# Single replacements in a minibinder against a DUF1653 domain-containing protein

Target, a DUF1653 domain-containing protein: MIDAEPRPGRYRHFKGGLYEVVDHARHSETQEWLVVYRALYGEGGLWVRPRAMFLESVEHQGVRVPRFARIEDSPESTDSPGDSKKFG

Starting minibinder, 89 residues: SRLRRAIRILERRLRRPSPASIRRLIEMIARGEVPGIRLVPFTMRSGRTYLALQDTEADEPMHLLGGSFAEQVEAFRAFLAYLRERLAQ

Modelled complex:
């Protein structure tokens, strides 16, 4: 059985912000899959968005890039640069 | 505008928040009395149901509404900040 994407872990939003995917959830009315994630900057907080939107590519500065790109979880290699309060 | 009205409602309820004022704000949103904002129920893998705040007029992420008073105030304040930013540009 293959775990559903996005797998829990750290992701970088295309505008630079760092986030952590913590779980998947189901919209109680539409049954749409949702991703539950938190910002790793500022005061944090938990955010929820449709899974398809989390996984899609977006156009940024004329180039198609992932909205969120997975980061390897090695503590020794991890840098956590601060970023703006973009809502990702 | 609808966005300005939503912001004023949130500002009023969050000026000196109490459990009662937060419950009233949640009830207003559930009844559709705050323009452009709705509550979205969702179920975690644990089976537990939660609510999130959705801006129905933008394609932006929802904000999880926590269970405690403190968590709910924090979520509403973050959502208000987001709405203010949207209003600005």
């Amino acid at each position: 059985m293959i775990d559903a994407e996005p797998r829990p872990g750290r992701y970088r939003h295309f505008k630079g912000g760092l986030y952590e995917v913590v779980d998947h959830a189901r919209h109680s009315e539409t049954q749409e899959w949702l991703v539950v994630y938190r910002a790793l900057y500022g005061e944090g907080g938990l955010w929820v968005r449709p899974r398809a939107m989390f996984l899609e590519s977006v156009e940024h500065q004329g180039v198609r890039v992932p909205r969120f790109a997975r980061i390897e979880d090695s503590p020794e290699s991890t840098d956590s640069p601060g970023d703006s309060k973009k809502f990702g | 505008s609808r966005l300005r009205r939503a912001i004023r409602i949130l500002e009023r309820r969050l000026r000196r928040p109490s459990p009662a004022s937060i419950r009233r704000l949640i009830e207003m949103i559930a009844r559709g009395e705050v323009p452009g904002i709705r509550l979205v129920p969702f179920t975690m893998r644990s089976g537990r149901t939660y609510l999130a705040l959705q801006d129905t007029e933008a394609d932006e992420p929802m904000h999880l509404l926590g269970g405690s008073f403190a968590e709910q105030v924090e979520a509403f304040r973050a959502f208000l900040a987001y709405l203010r930013e949207r209003l600005a540009q």

The site consists mostly of target strands. The binder's first strand makes backbone hydrogen bonds with target R26 and S28, and its third strand with target L46 and V48. Target L34, V36, L46, W47 and V48 offer hydrophobic surface, while D23, H24 and E29 are polar.

All structures and effects described here are computed, and none has been confirmed by experiment. Each variant is compared with the reference, the best design up to that point.

## R45F

The R45F variant is predicted to bind about as well as the starting design. Binder R45, in a loop, hydrogen-bonds to target H24, whereas phenylalanine only grazes target D23 and H24. The hydrogen bond therefore seems to contribute little.

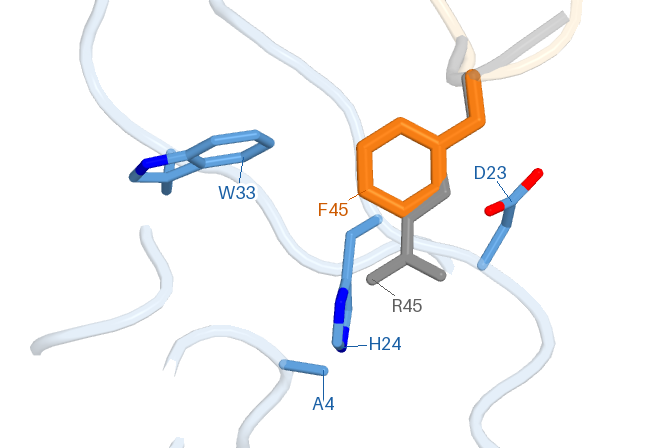
R45F, with the old side chain in gray, the new one in orange and target residues, including D23 and H24, in blue. In every panel, a dashed line is a polar contact in that particular model; the text goes by what most predictions agree on, which may be fewer bonds.

## T43E

Carrying T43E, the binder is expected to attach about as firmly as before. In the first strand, glutamate keeps the backbone hydrogen bond with target R26 but loses threonine's side-chain bond to target S28, which appears dispensable.

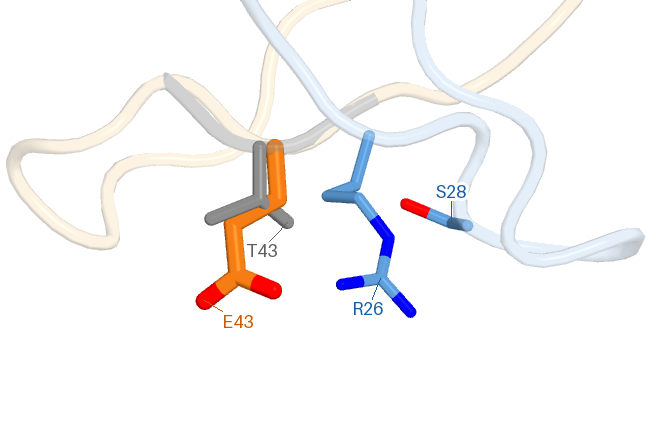
T43E beside target R26 and S28.

## F42N

With F42N applied, predicted binding is reduced. Binder F42, in the first strand, rests against target A25, L34 and V48, and the asparagine variant cannot be placed reliably. A polar amide probably suits this hydrophobic patch poorly.

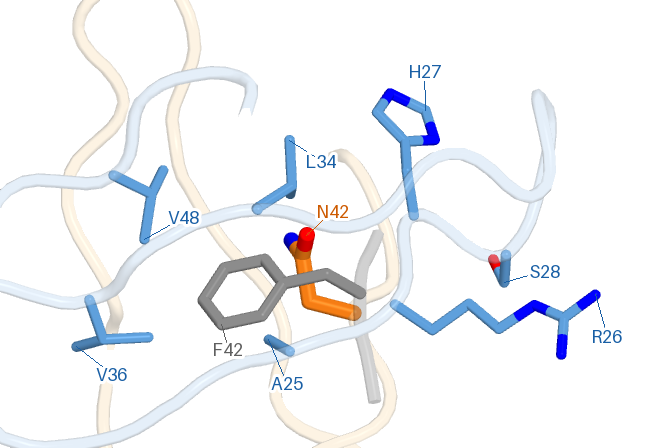
F42N with target residues including A25, L34 and V48.

## D59N

The binder carrying D59N roughly matches the reference in modelled binding. Both aspartate and asparagine at this loop position lie against target M53, suggesting that the contact does not depend on a negative charge.

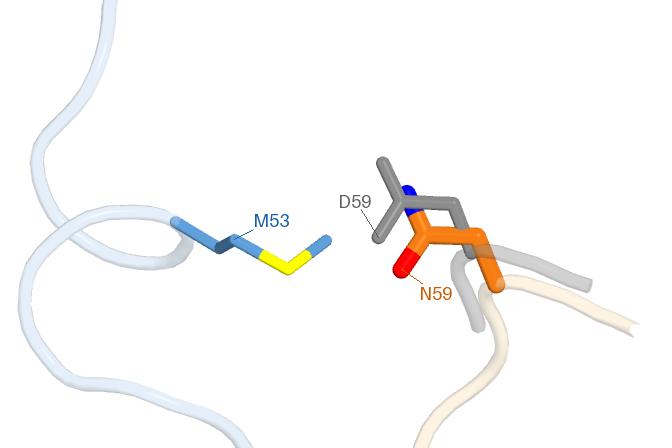
D59N next to target M53.

## M62R

Under M62R, interaction with the target is predicted to be disfavored. Binder M62, in the third strand, pairs its backbone with target V48 and contacts target L34 and V48. The variant has no dependable binding geometry, possibly because a charge is costly among these nonpolar side chains.

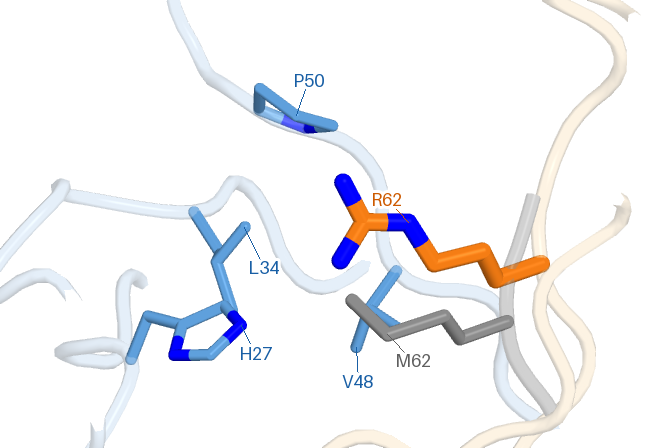
M62R with target H27, L34, V48 and P50.

## T43W

The T43W variant loses predicted affinity. Threonine hydrogen-bonds with target R26 and S28, while the tryptophan complex is too uncertain for contacts to be assigned. Since glutamate is tolerated, the bulky indole is a likelier cause than the missing hydroxyl.

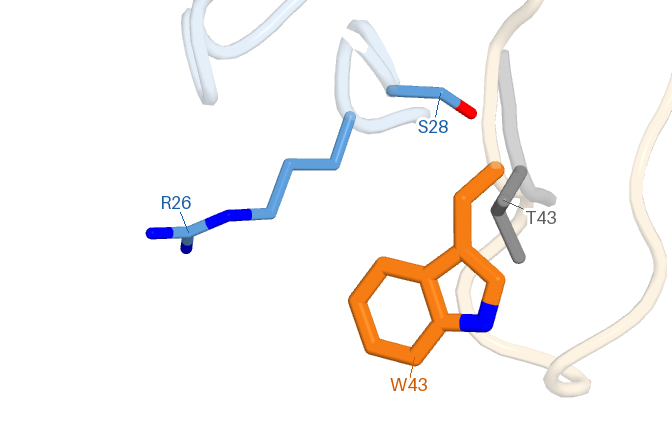
T43W near target R26 and S28.

## F42Y

For F42Y, the prediction is weaker binding. Tyrosine adds a hydroxyl to the ring that meets target A25, L34 and V48, and no clear binding mode emerges. The patch may accept neither the extra length nor the polarity.

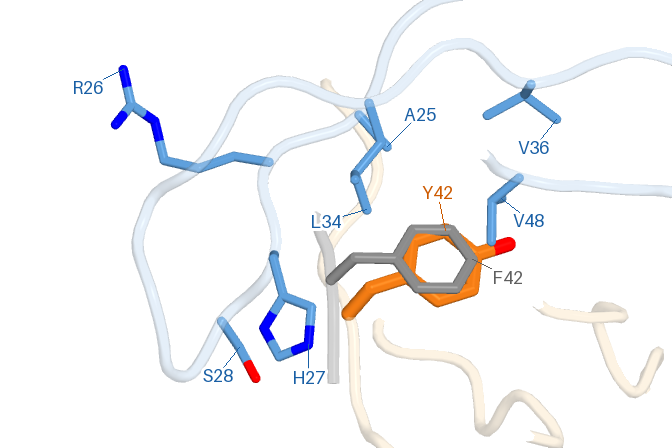
F42Y among target residues including A25, L34 and V48.

## R45T

Carrying R45T, the binder is modelled to hold the target with similar firmness. Threonine trades arginine's hydrogen bond to target H24 for one to target D23 and still touches H24. The two arrangements appear equivalent, and the starting design remains the reference.

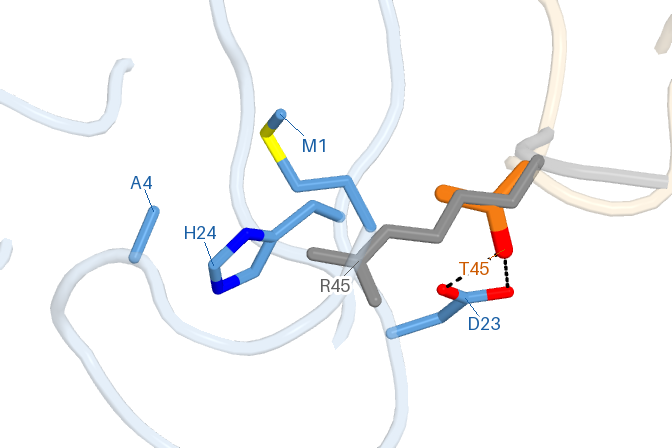
R45T with target M1, A4, D23 and H24.

## F42V

With F42V applied, computed binding is greatly enhanced. Whereas phenylalanine contacts target A25, L34 and V48, valine contacts only L34. Elsewhere, binder H63 now reaches target W47 and binder L64 reaches target V48, while binder R45 loses its hydrogen bond to target H24.

Valine is compact, nonpolar and well suited to strands, so it may let the third strand settle closer to the target. F42V is carried forward in the new reference.

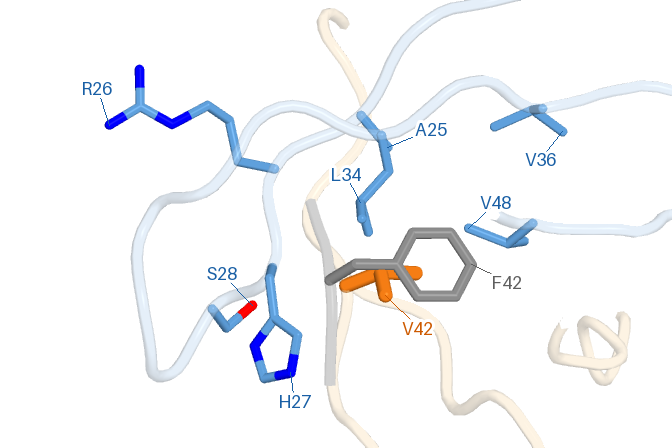
F42V with target residues including A25, L34, V36 and V48.

## M62I

The binder carrying M62I falls far short of the reference in predicted binding. Methionine here contacts target V48 and pairs with its backbone, but the isoleucine variant finds no convincing placement. Hydrophobicity alone seems insufficient, and methionine's flexible, unbranched shape may matter.

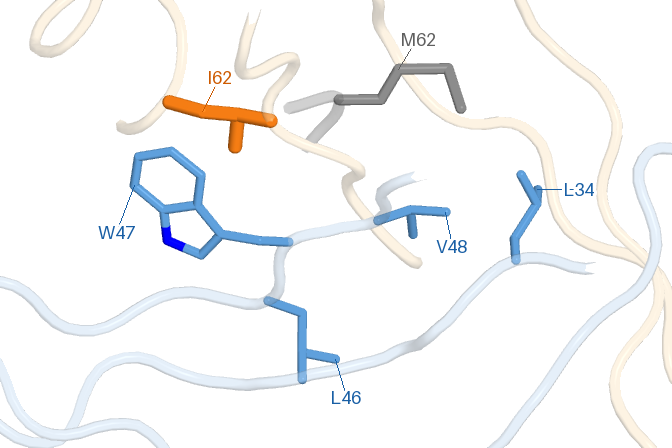
M62I with target L34, L46, W47 and V48.

## M44H

Under M44H, the modelled interaction is strongly disfavored. Binder M44, in the first strand, lies against target D23 and V36, and with histidine the binder's position becomes uncertain. A rigid, polar ring plausibly cannot follow this surface as methionine does.

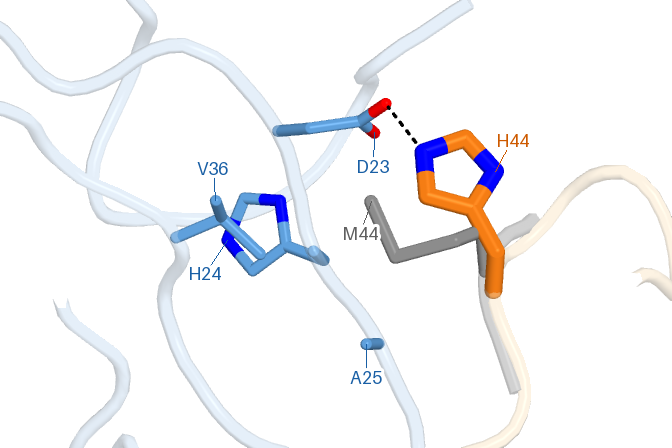
M44H with target D23, H24, A25 and V36.

## L64V

The L64V variant loses much of its predicted affinity. Valine at this third-strand position keeps both the backbone hydrogen bond and the packing with target L46, but no longer touches target V48. Leucine's longer reach thus appears important, consistent with the V48 contact that arises with F42V.

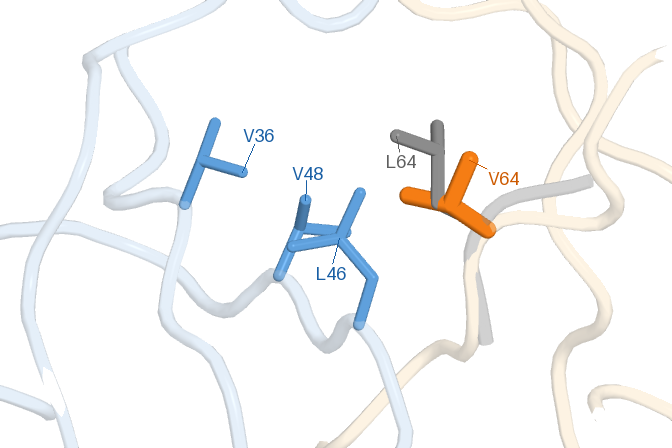
L64V with target V36, L46 and V48.

## L64P

For L64P, the prediction is far weaker binding. Leucine contacts target L46 and V48 and pairs its backbone with L46, whereas proline yields no trustworthy complex. Proline is shorter and lacks an amide hydrogen, so it probably disrupts both packing and strand pairing.

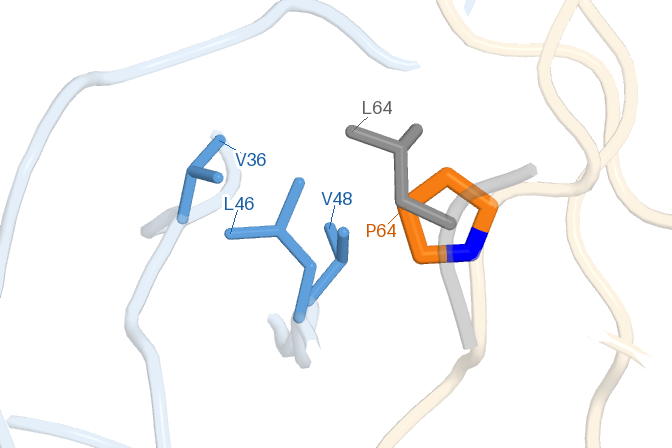
L64P beside target V36, L46 and V48.

## T43Y

Carrying T43Y, the binder is expected to attach with about equal firmness. Tyrosine keeps the backbone bond with target R26 and exchanges the hydrogen bond to target S28 for packing against both residues. Binder P41 loses contact with target E29. An aromatic ring can therefore fit here, although the comparison with T43W is imperfect because that variant lacks F42V.

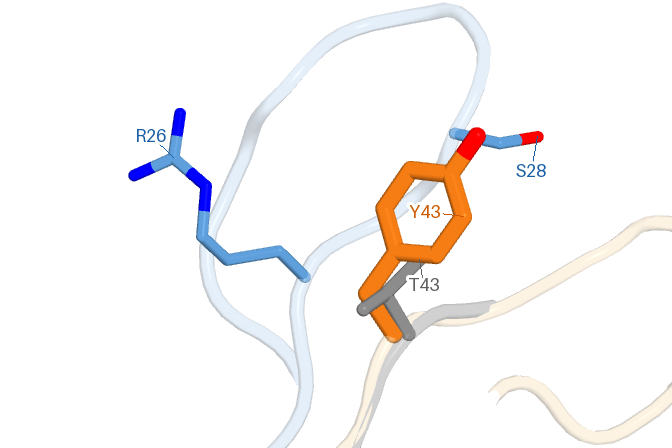
T43Y with target R26 and S28.

## R45K

With R45K applied, predicted binding is maintained. Lysine rests against target H24, as arginine does in the reference. Binder P61 gains a contact with target G88 and binder Y82 with target F87, without evident benefit, so the replacement is not retained.

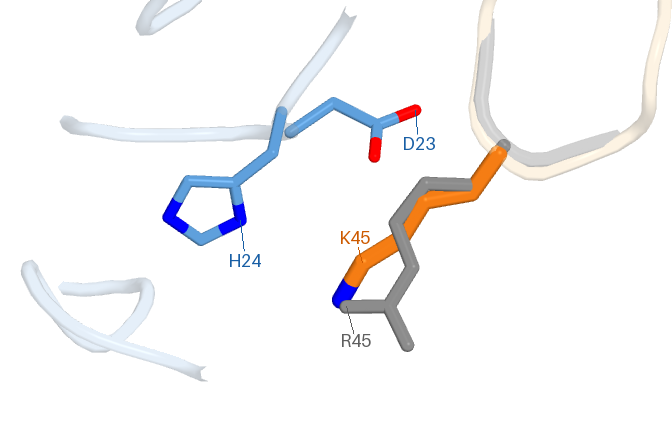
R45K near target D23 and H24.

## M62H

The binder carrying M62H greatly underperforms the reference in computed binding. Methionine's backbone pairing and packing with target V48 give way to a poorly defined complex. Like arginine and isoleucine, histidine presumably fails to supply a side chain that is both slender and nonpolar.

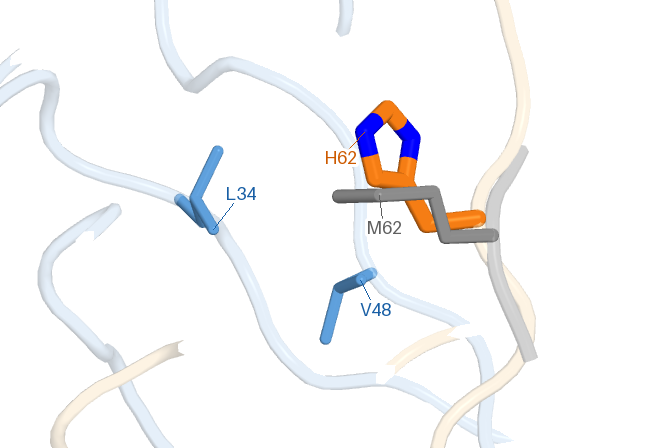
M62H beside target L34 and V48.

## P61W

Under P61W, interaction with the target is predicted to be heavily disfavored. Both residues at this loop position touch target W47 and R49, so the contacts do not explain the loss. One possibility is that proline's rigidity shapes the loop leading into the third strand.

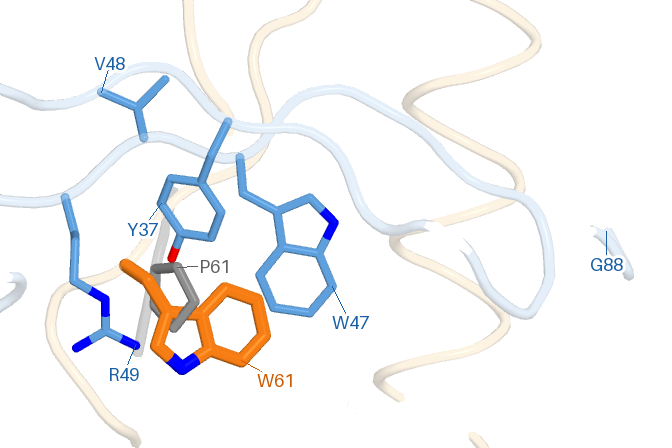
P61W with target residues including W47, R49 and G88.

## H63A

The H63A variant gains substantially in predicted affinity. Alanine, like histidine, contacts target W47 from the third strand. New contacts appear elsewhere: binder V42 forms a backbone hydrogen bond to target S28, and in the binder's third helix E74 meets target G45 and A78 meets target W47.

Removing the imidazole may make room for that helix to close around the target tryptophan. H63A is retained.

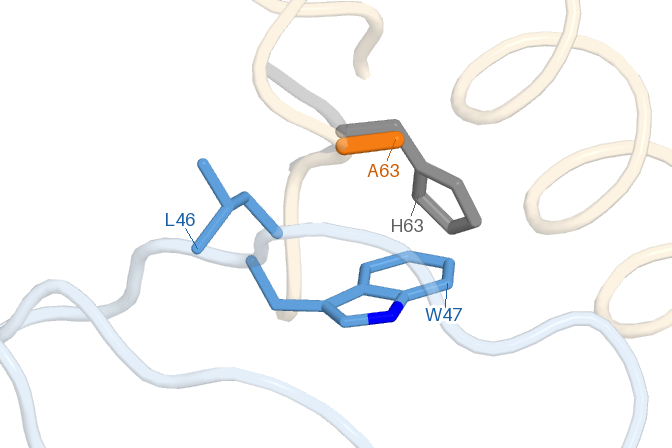
H63A with target L46 and W47.

## F42V with H63A

The best design overall combines F42V and H63A. Its interface is modelled with confidence, and it is predicted to bind far better than the starting design.

Final sequence: SRLRRAIRILERRLRRPSPASIRRLIEMIARGEVPGIRLVPVTMRSGRTYLALQDTEADEPMALLGGSFAEQVEAFRAFLAYLRERLAQ

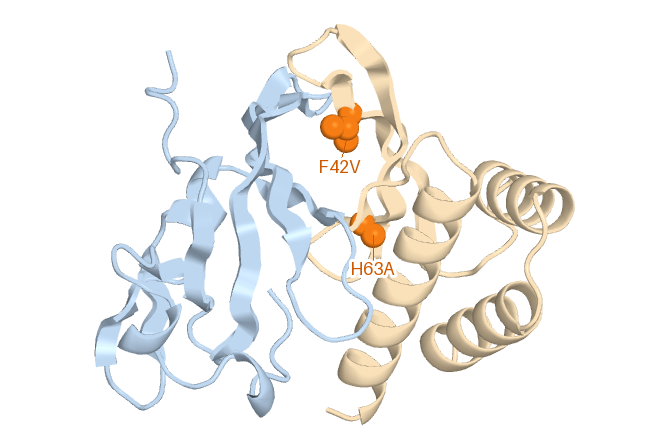
The final complex, with the target in pale blue, the binder in pale orange and the side chains changed by F42V and H63A as orange spheres.

The predictions favor a binder that pairs with the target backbone along two stretches: binder P41 and T43 with target S28 and R26, and binder M62 and L64 with target V48 and L46. Binder P61, A63, A78, F79 and Y82 gather around target W47. Binder R38 adds a salt bridge with target E29, though no variant tests its value.

On the binder, the preferred side chains are small and nonpolar at positions 42 and 63, where valine and alanine seem to let other residues reach the target. The predictions also favor flexible methionines at 44 and 62, proline at 61, and leucine at 64, long enough to meet target V48. Binder positions 45 and 59 tolerate the replacements tried, and 43 accepts glutamate or tyrosine.

The same predictions argue against polar or aromatic residues at binder position 42, histidine at 44 or 63, and charged, branched or ring-bearing side chains at 62. They also disfavor valine or proline at 64, tryptophan at 61 and, at least in the starting design, tryptophan at 43.